User: The target is a bacterial plasmid stabilization system protein, or possibly one domain of it, and the binder is an 88-residue minibinder.

Target: MGRYRLSTTAQADLIDILAWTQRQFGEAARKRYETLLVTALRDISSQPDRSGSVERPELGDGVRSWHLHLSRDRARTATGIVRRPRHFLIYRVEDDQVVVGRVLHDAMELARHLDAEALWK

Starting binder: MSKRERLKALADKYFNKYLKIKARNERRRRRRRLYKSLEEDEEEDEEEEEEEEEGEDEEEEELYYKILQRLYVIFLSYLLEEDEEEEQ

The two are predicted to dock like this:
Amino acid sequence: MGRYRLSTTAQADLIDILAWTQRQFGEAARKRYETLLVTALRDISSQPDRSGSVERPELGDGVRSWHLHLSRDRARTATGIVRRPRHFLIYRVEDDQVVVGRVLHDAMELARHLDAEALWK
Amino acid sequence: MSKRERLKALADKYFNKYLKIKARNERRRRRRRLYKSLEEDEEEDEEEEEEEEEGEDEEEEELYYKILQRLYVIFLSYLLEEDEEEEQ
Repeated sequence: MGRYRLSTTAQADLIDILAWTQRQFGEAARKRYETLLVTALRDISSQPDRSGSVERPELGDGVRSWHLHLSRDRARTATGIVRRPRHFLIYRVEDDQVVVGRVLHDAMELARHLDAEALWK
Repeated sequence: MSKRERLKALADKYFNKYLKIKARNERRRRRRRLYKSLEEDEEEDEEEEEEEEEGEDEEEEELYYKILQRLYVIFLSYLLEEDEEEEQ
């Protein structure tokens, strides 16, 4: 059974993304993104090294990324899917638990946003 | 109504409230900046009242953010656990 947690910073990232999504595209879009996030968290917590996960040694020892588009088709709601997901889950395994450190837009320079062990708390 | 459905509804309620508060606070900050930039002099008492109102707005926004943060951590955990049980 896969365990996970979100760092404090990752929690803030998620809330900001959901808030932005709802303001731009409405409540249904925010709910589609929630389902996408849950599906992606399940994907990486059930098998952290699954196909599609990318090792990111430049971001830190054991750090991996999972692009949300890889979970898209399994994350359908009554109003459809998120058509073009644009975020990575940035995570690593700590003591048999997946810890998501950040949720970052794929246009970002990832290394500039992952520079301290405190981000993983 | 199931626990999952109750939690989802609660998260929706607080999320929407948070957005309303945030939008209201953004409008208030923009209005305060406009008036401050248009004034040639400032009275100390008026500036102090604006700082107190801004502080109260920020405290309310932070309270709802913290509630929402906790609700989403719990909400996501319940969704993930339920899916794992169904796979068994």

What is the site like?

Expert: It is mostly helical, with strand residues Y4 and L6 alongside. The target offers nonpolar side chains such as I15, L18, A19, V38 and L41 among charged ones such as D16, R23, R30, K31, E34 and R42. The binder meets them with two helices. All structures here are computed, so every effect on binding is a prediction, not a measurement.

User: Is binding better after N16Q+L79V, or not?

Expert: Not. It's predicted to be far worse. Binder N16 hydrogen-bonds to target Q22, and binder L79 rests against target V38. The mutant has no reliable modelled placement, so neither edit can be singled out.

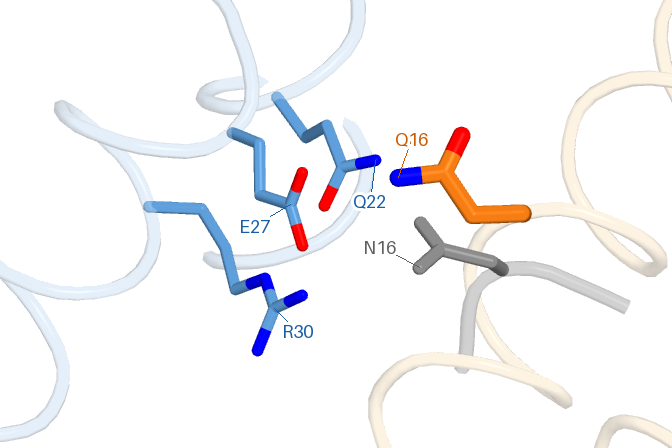
N16Q near target Q22, E27 and R30, with the old side chain gray, the new one orange and target residues blue. Dashes in these pictures mark polar contacts in a single prediction; only those that persist from model to model count as bonds in the text.

User: Determine whether binding rises after F15I+E87I.

Expert: No, predicted binding falls sharply, with no trustworthy pose. Binder F15 lies across target L18, A19, Q22 and R30, while binder E87 has no steady partner. A shorter, branched isoleucine may fill the ring's place poorly, though that edit isn't tested alone.

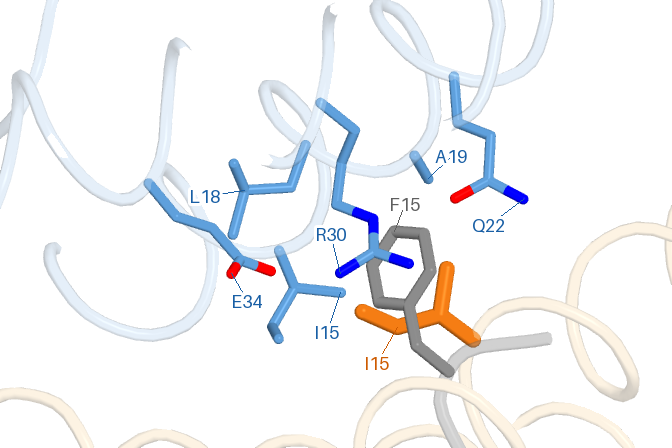
F15I among target I15, L18, A19, Q22, R30 and E34.

User: If we make K22Y, do we lose affinity?

Expert: No, predicted affinity is kept. The binder's lysine only grazes target R23, whereas tyrosine lies against it. Meanwhile binder E26 loses its salt bridge to that arginine, so the changes may cancel. The starting design remains the running best.

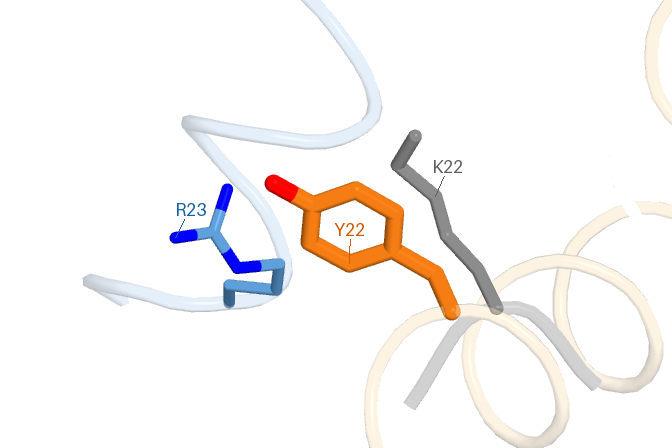
K22Y beside target R23.

User: Does A11I undermine what the running best already does well against the target?

Expert: No, it builds on it, with better predicted binding. Binder A11 has no steady contact, and isoleucine just brushes target R30 and E34. Elsewhere, binder L76 gains contact with target L41, and binder D12 is no longer near the like charge of target E34, so the benefit may be indirect. A11I is carried forward.

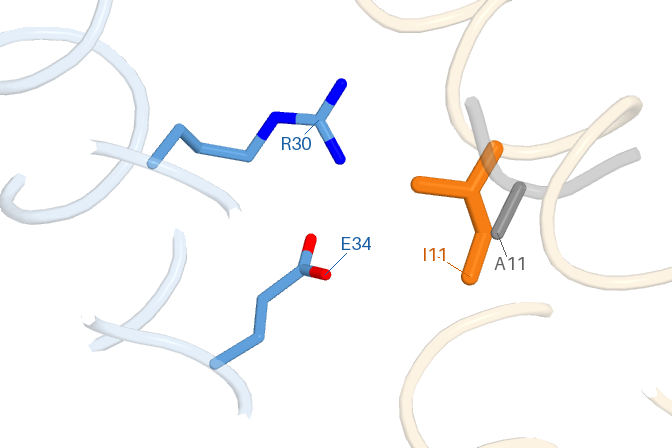
A11I near target R30 and E34.

User: Imagine the running best with Y18P+L79K+E87R. How would its affinity compare?

Expert: Much lower predicted affinity, and no dependable pose. In the running best, binder Y18 touches target I15, binder L79 touches target V38, and binder E87 pairs with target R42. Proline could disrupt the first helix, lysine puts charge by a nonpolar residue, and arginine could repel R42. Any of these might contribute.

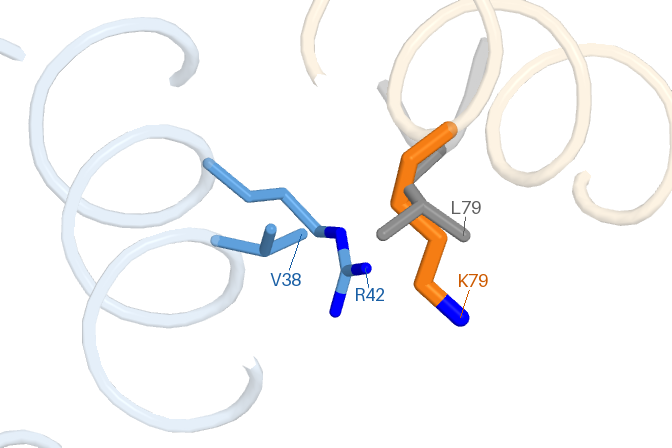
L79K near target V38 and R42.

User: Is binding better after D12Y+L19G+E84F, or not?

Expert: Not. The prediction is far worse, and the placement uncertain. Tyrosine cannot make binder D12's salt bridges to target R30 and K31, and glycine removes the binder side chain covering target A19 and Q22. Binder E84 only skims target M1, so the first two edits seem likelier causes.

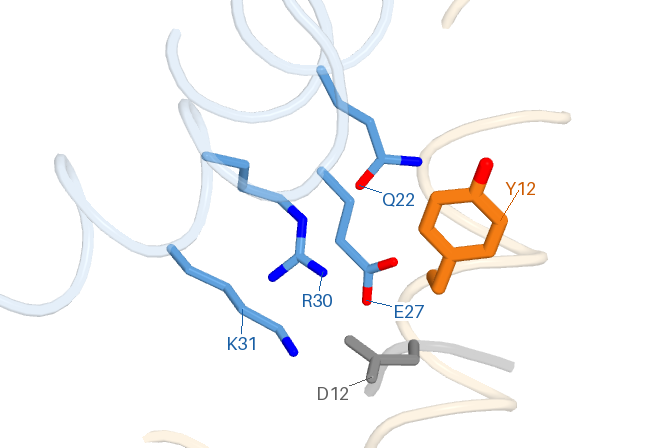
D12Y among target Q22, E27, R30 and K31.

User: Determine whether binding rises after L19R+E26D+E84K.

Expert: No, it falls steeply in the prediction, again without a credible pose. Arginine brings bulk and charge to where binder L19 meets target A19 and Q22, and aspartate shortens binder E26's reach toward target R23. E84K reverses a charge at the fringe. Their effects can't be separated.

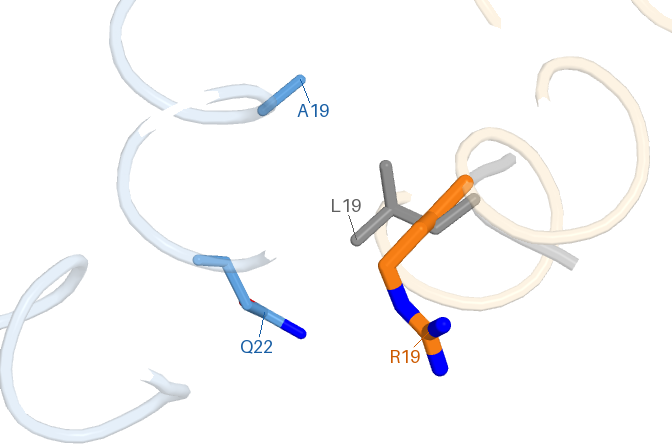
L19R beside target A19 and Q22.

User: If we make Y65K+L76I, do we lose affinity?

Expert: No, we are predicted to gain it. Binder K65 keeps the tyrosine's contacts with target A12 and I15 and adds a salt bridge to target D16. Binder I76 reaches target Y4 and V38 as well as the leucine's partner, L41. Binder Q69 loses its hydrogen bond to target Q11, but binder L68 and Y72 settle against target I15. Either charge pairing or a snugger nonpolar fit could explain the gain, and both edits join the running best.

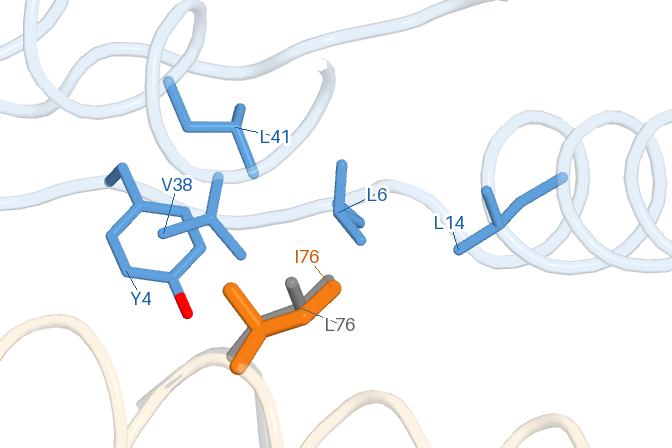
L76I among target Y4, L6, L14, V38 and L41.

User: Does F15M+L80I undermine what the running best does well?

Expert: No, it keeps pace in the prediction. Binder M15 holds the ring's contacts with target L18, A19 and R30, though not Q22. Binder I80 keeps target Y4 and R42, losing V38 but adding a hydrogen bond involving backbone at R42. These nonpolar replacements seem adequate, but the running best stays.

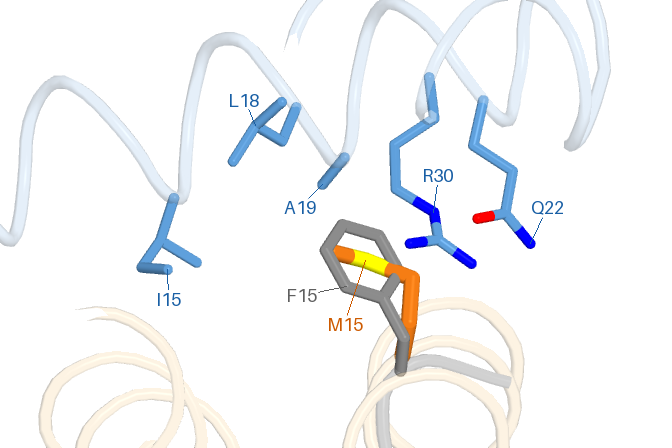
F15M among target I15, L18, A19, Q22 and R30.

User: Imagine a version differing only by L79S+L80I. How would it compare?

Expert: Comparable predicted affinity, roughly unchanged. Serine at binder position 79 still touches target V38. Binder I80 retains target Y4 but gives up the leucine's contacts with V38 and R42, which suggests some slack in this region.

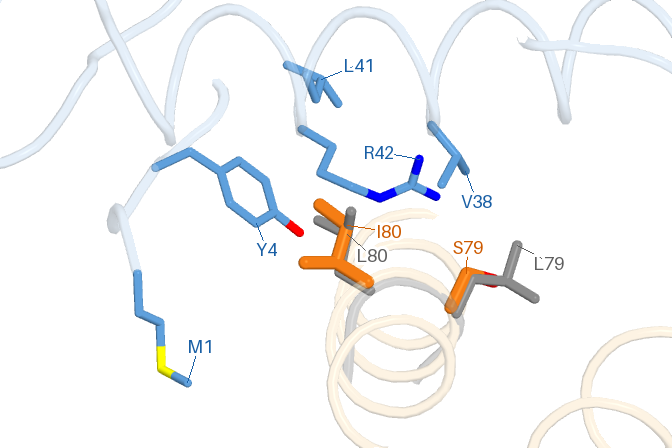
L80I and L79S near target M1, Y4, V38, L41 and R42.

User: Is binding better after L79S alone, or not?

Expert: Not better; it's predicted to be unchanged. The small polar serine meets target V38 as leucine does, so binder position 79 apparently doesn't need a large nonpolar side chain.

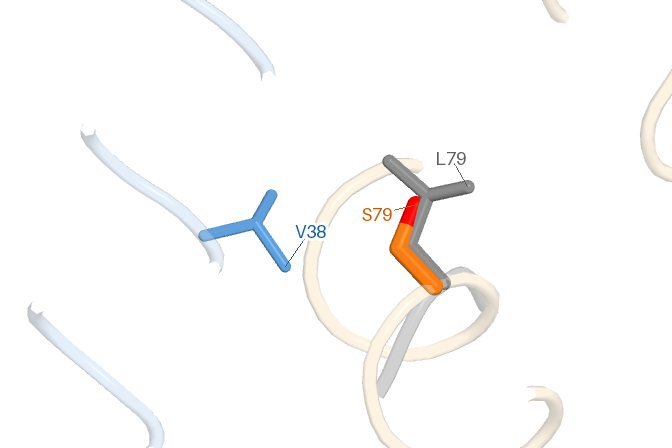
L79S beside target V38.

User: Determine whether binding rises after I76P+L79F.

Expert: No, predicted binding stays flat, though the pose shifts. Binder P76 gives up isoleucine's nonpolar contacts and makes a hydrogen bond involving backbone with target Y4. Binder F79 spreads beyond target V38 to Y4, L41 and R42, and forms a backbone-to-backbone hydrogen bond with target G2. The ring may be covering what position 76 vacates. Neither edit is kept.

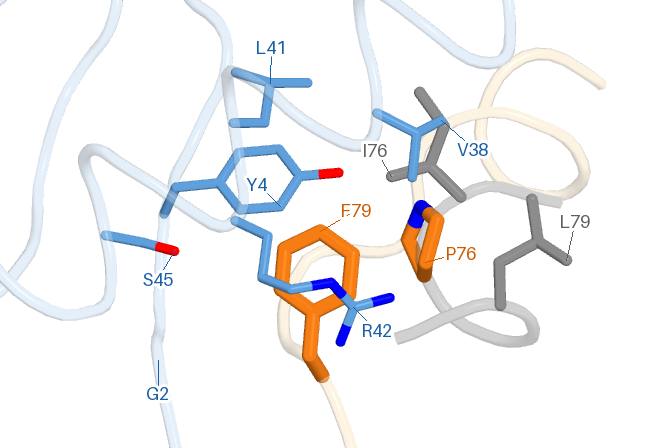
L79F and I76P near target G2, Y4, V38, L41, R42 and S45, with the old binder laid onto the new pose.

User: If we make F15Y+F75Y, do we lose affinity?

Expert: Yes, predicted affinity falls a long way. Binder Y15 keeps target L18, A19 and R30 and hydrogen-bonds to the backbone of target I15 and A19. Its contact with target Q22 goes, as does binder N16's hydrogen bond there. Binder position 75 skims target E34 with either ring. A hydroxyl may be costly to bury at either position, but the contacts don't explain so large a drop.

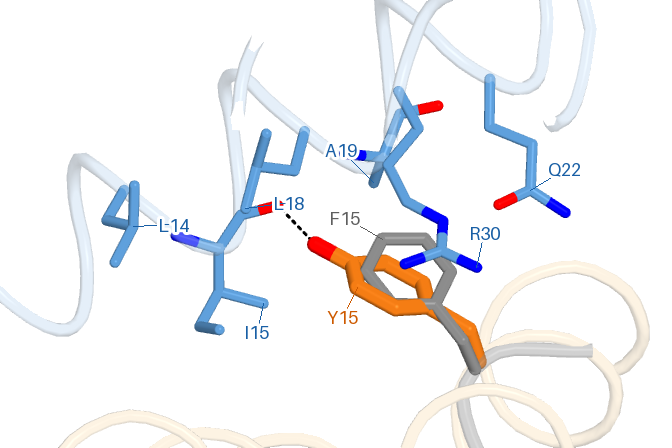
F15Y among target L14, I15, L18, A19, Q22 and R30.

User: Does Q69L+F75H undermine what the running best does well?

Expert: Yes, it's predicted to undermine it badly. Binder L69 keeps target Q11 but trades A12 for I15, while binder H75 grazes target E34 as phenylalanine does. Nearby, binder K65 loses its salt bridge to target D16, binder L68 leaves target I15, and binder Y72 loses its hydrogen bond to target R30. One or both edits may unsettle the second helix.

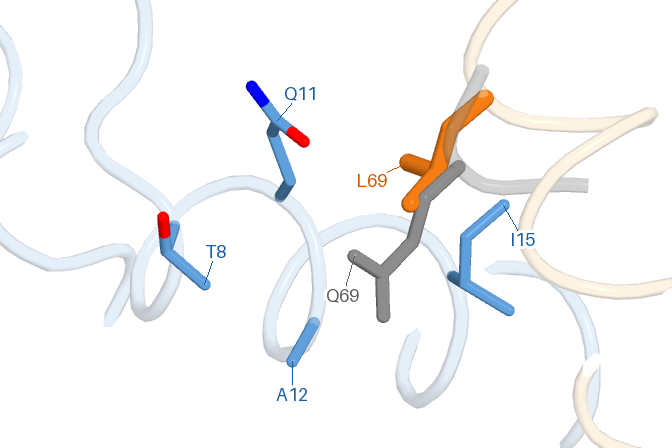
Q69L among target T8, Q11, A12 and I15.

User: Imagine N16K as the only difference from the running best. How would affinity compare?

Expert: Comparable, by the prediction. The binder's asparagine hydrogen-bonds to target Q22, and lysine finds no steady partner. That bond looks dispensable, so its loss alone is unlikely to explain the result for N16Q+L79V.

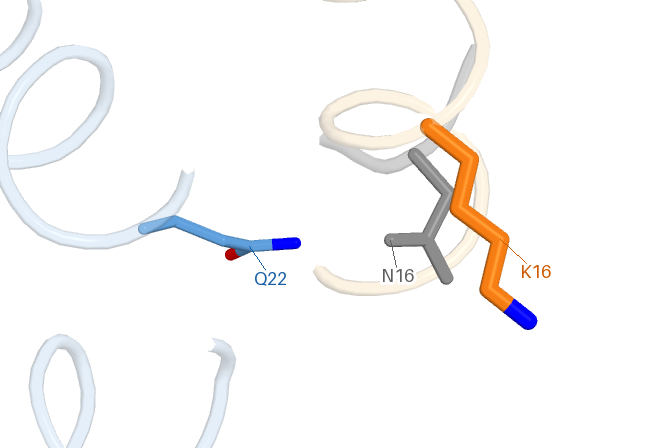
N16K near target Q22.

User: Is binding better after K65E+F75L, or not?

Expert: Not better; predicted binding is about the same. Binder E65 keeps target I15, loses A12, and puts a like charge by D16 in place of the salt bridge. Binder L75 loses the faint contact with target E34. Unless the edits offset each other, that bridge matters less than it appears to, and position 75 can manage without a ring.

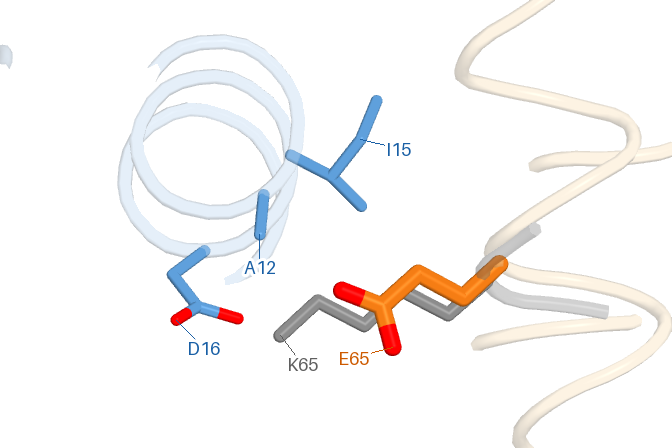
K65E near target A12, I15 and D16.

User: Determine whether binding rises after E84V.

Expert: No, it stays flat in the prediction. Binder E84 has no steady partner in the running best, and valine rests against target M1. A small contact at the target's chain end probably adds little, and the edit isn't kept.

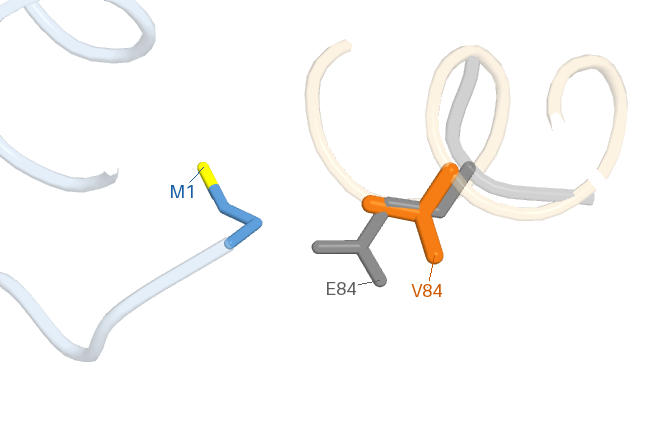
E84V beside target M1.

User: If we make F15M+E59R+D83L, do we lose affinity?

Expert: No, we gain predicted affinity. Binder M15 again covers target L18, A19 and R30 without Q22, and binder Y18 gains target A19. Binder L83 gives up aspartate's salt bridge to target R42 but stays against it, perhaps suiting the arginine's nonpolar stem. Binder position 59 has no steady contact before or after. F15M makes no clear difference when paired with L80I, and nothing isolates the source of this gain. All three edits are carried forward.

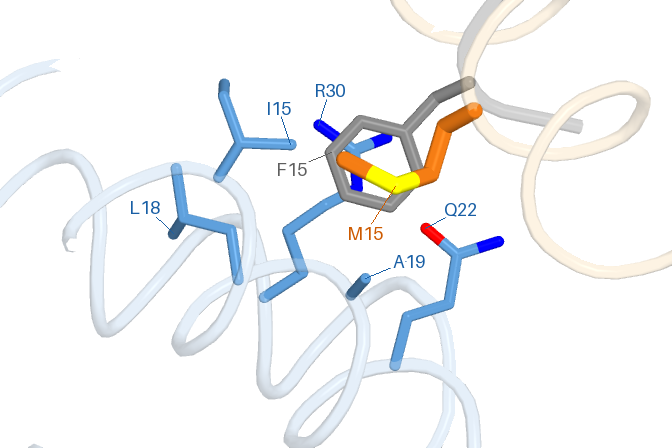
F15M among target I15, L18, A19, Q22 and R30.

User: Which design is best overall?

Expert: The one carrying A11I+F15M+E59R+Y65K+L76I+D83L. It is predicted to bind far better than the start, with a confidently modelled interface.

Final binder: MSKRERLKALIDKYMNKYLKIKARNERRRRRRRLYKSLEEDEEEDEEEEEEEEEGEDEREEELYKKILQRLYVIFISYLLEELEEEEQ

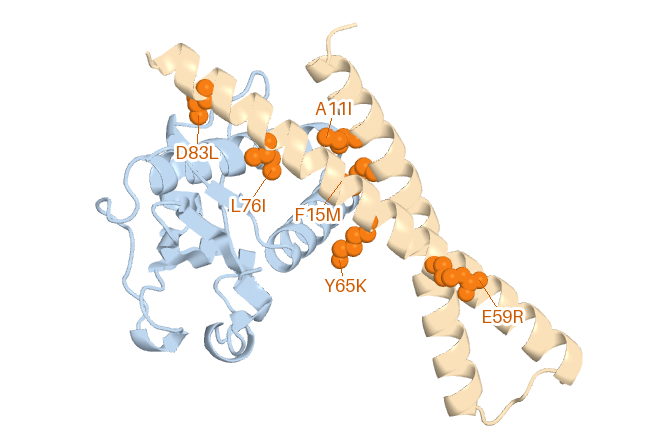
The final complex, with the target pale blue, the binder pale orange and side chains that differ from the start as orange spheres.

User: What does this target want from a binder?

Expert: The predictions favor nonpolar coverage edged with polar partners. On the binder's first helix, that means methionine or phenylalanine at 15, with Y18 and L19, over the target's I15, L18 and A19. Binder D12 pairs with target R30 and K31, and binder E26 with target R23. Isoleucine at binder position 11 is the only edit that improves the prediction when tested alone.

On the second helix, the favored design sets binder K65, L68 and Y72 around target I15, with Y72 also hydrogen-bonding to target R30 and E34, and binder Q69 against target Q11 and A12. Binder I76, L80 and L83 cover the target's Y4, V38 and R42 region, where binder E87 supplies a salt bridge. Binder positions 16, 22, 65, 79 and 84 each tolerate some change.

The predictions argue against isoleucine or tyrosine at binder position 15, proline at 18, glycine or arginine at 19, leucine at 69, polar rings at 75, and removing the acids at 12 or 87. Each of these appears only alongside other edits, so they are cautions, not proven causes. An added contact alone is no assurance of better predicted binding.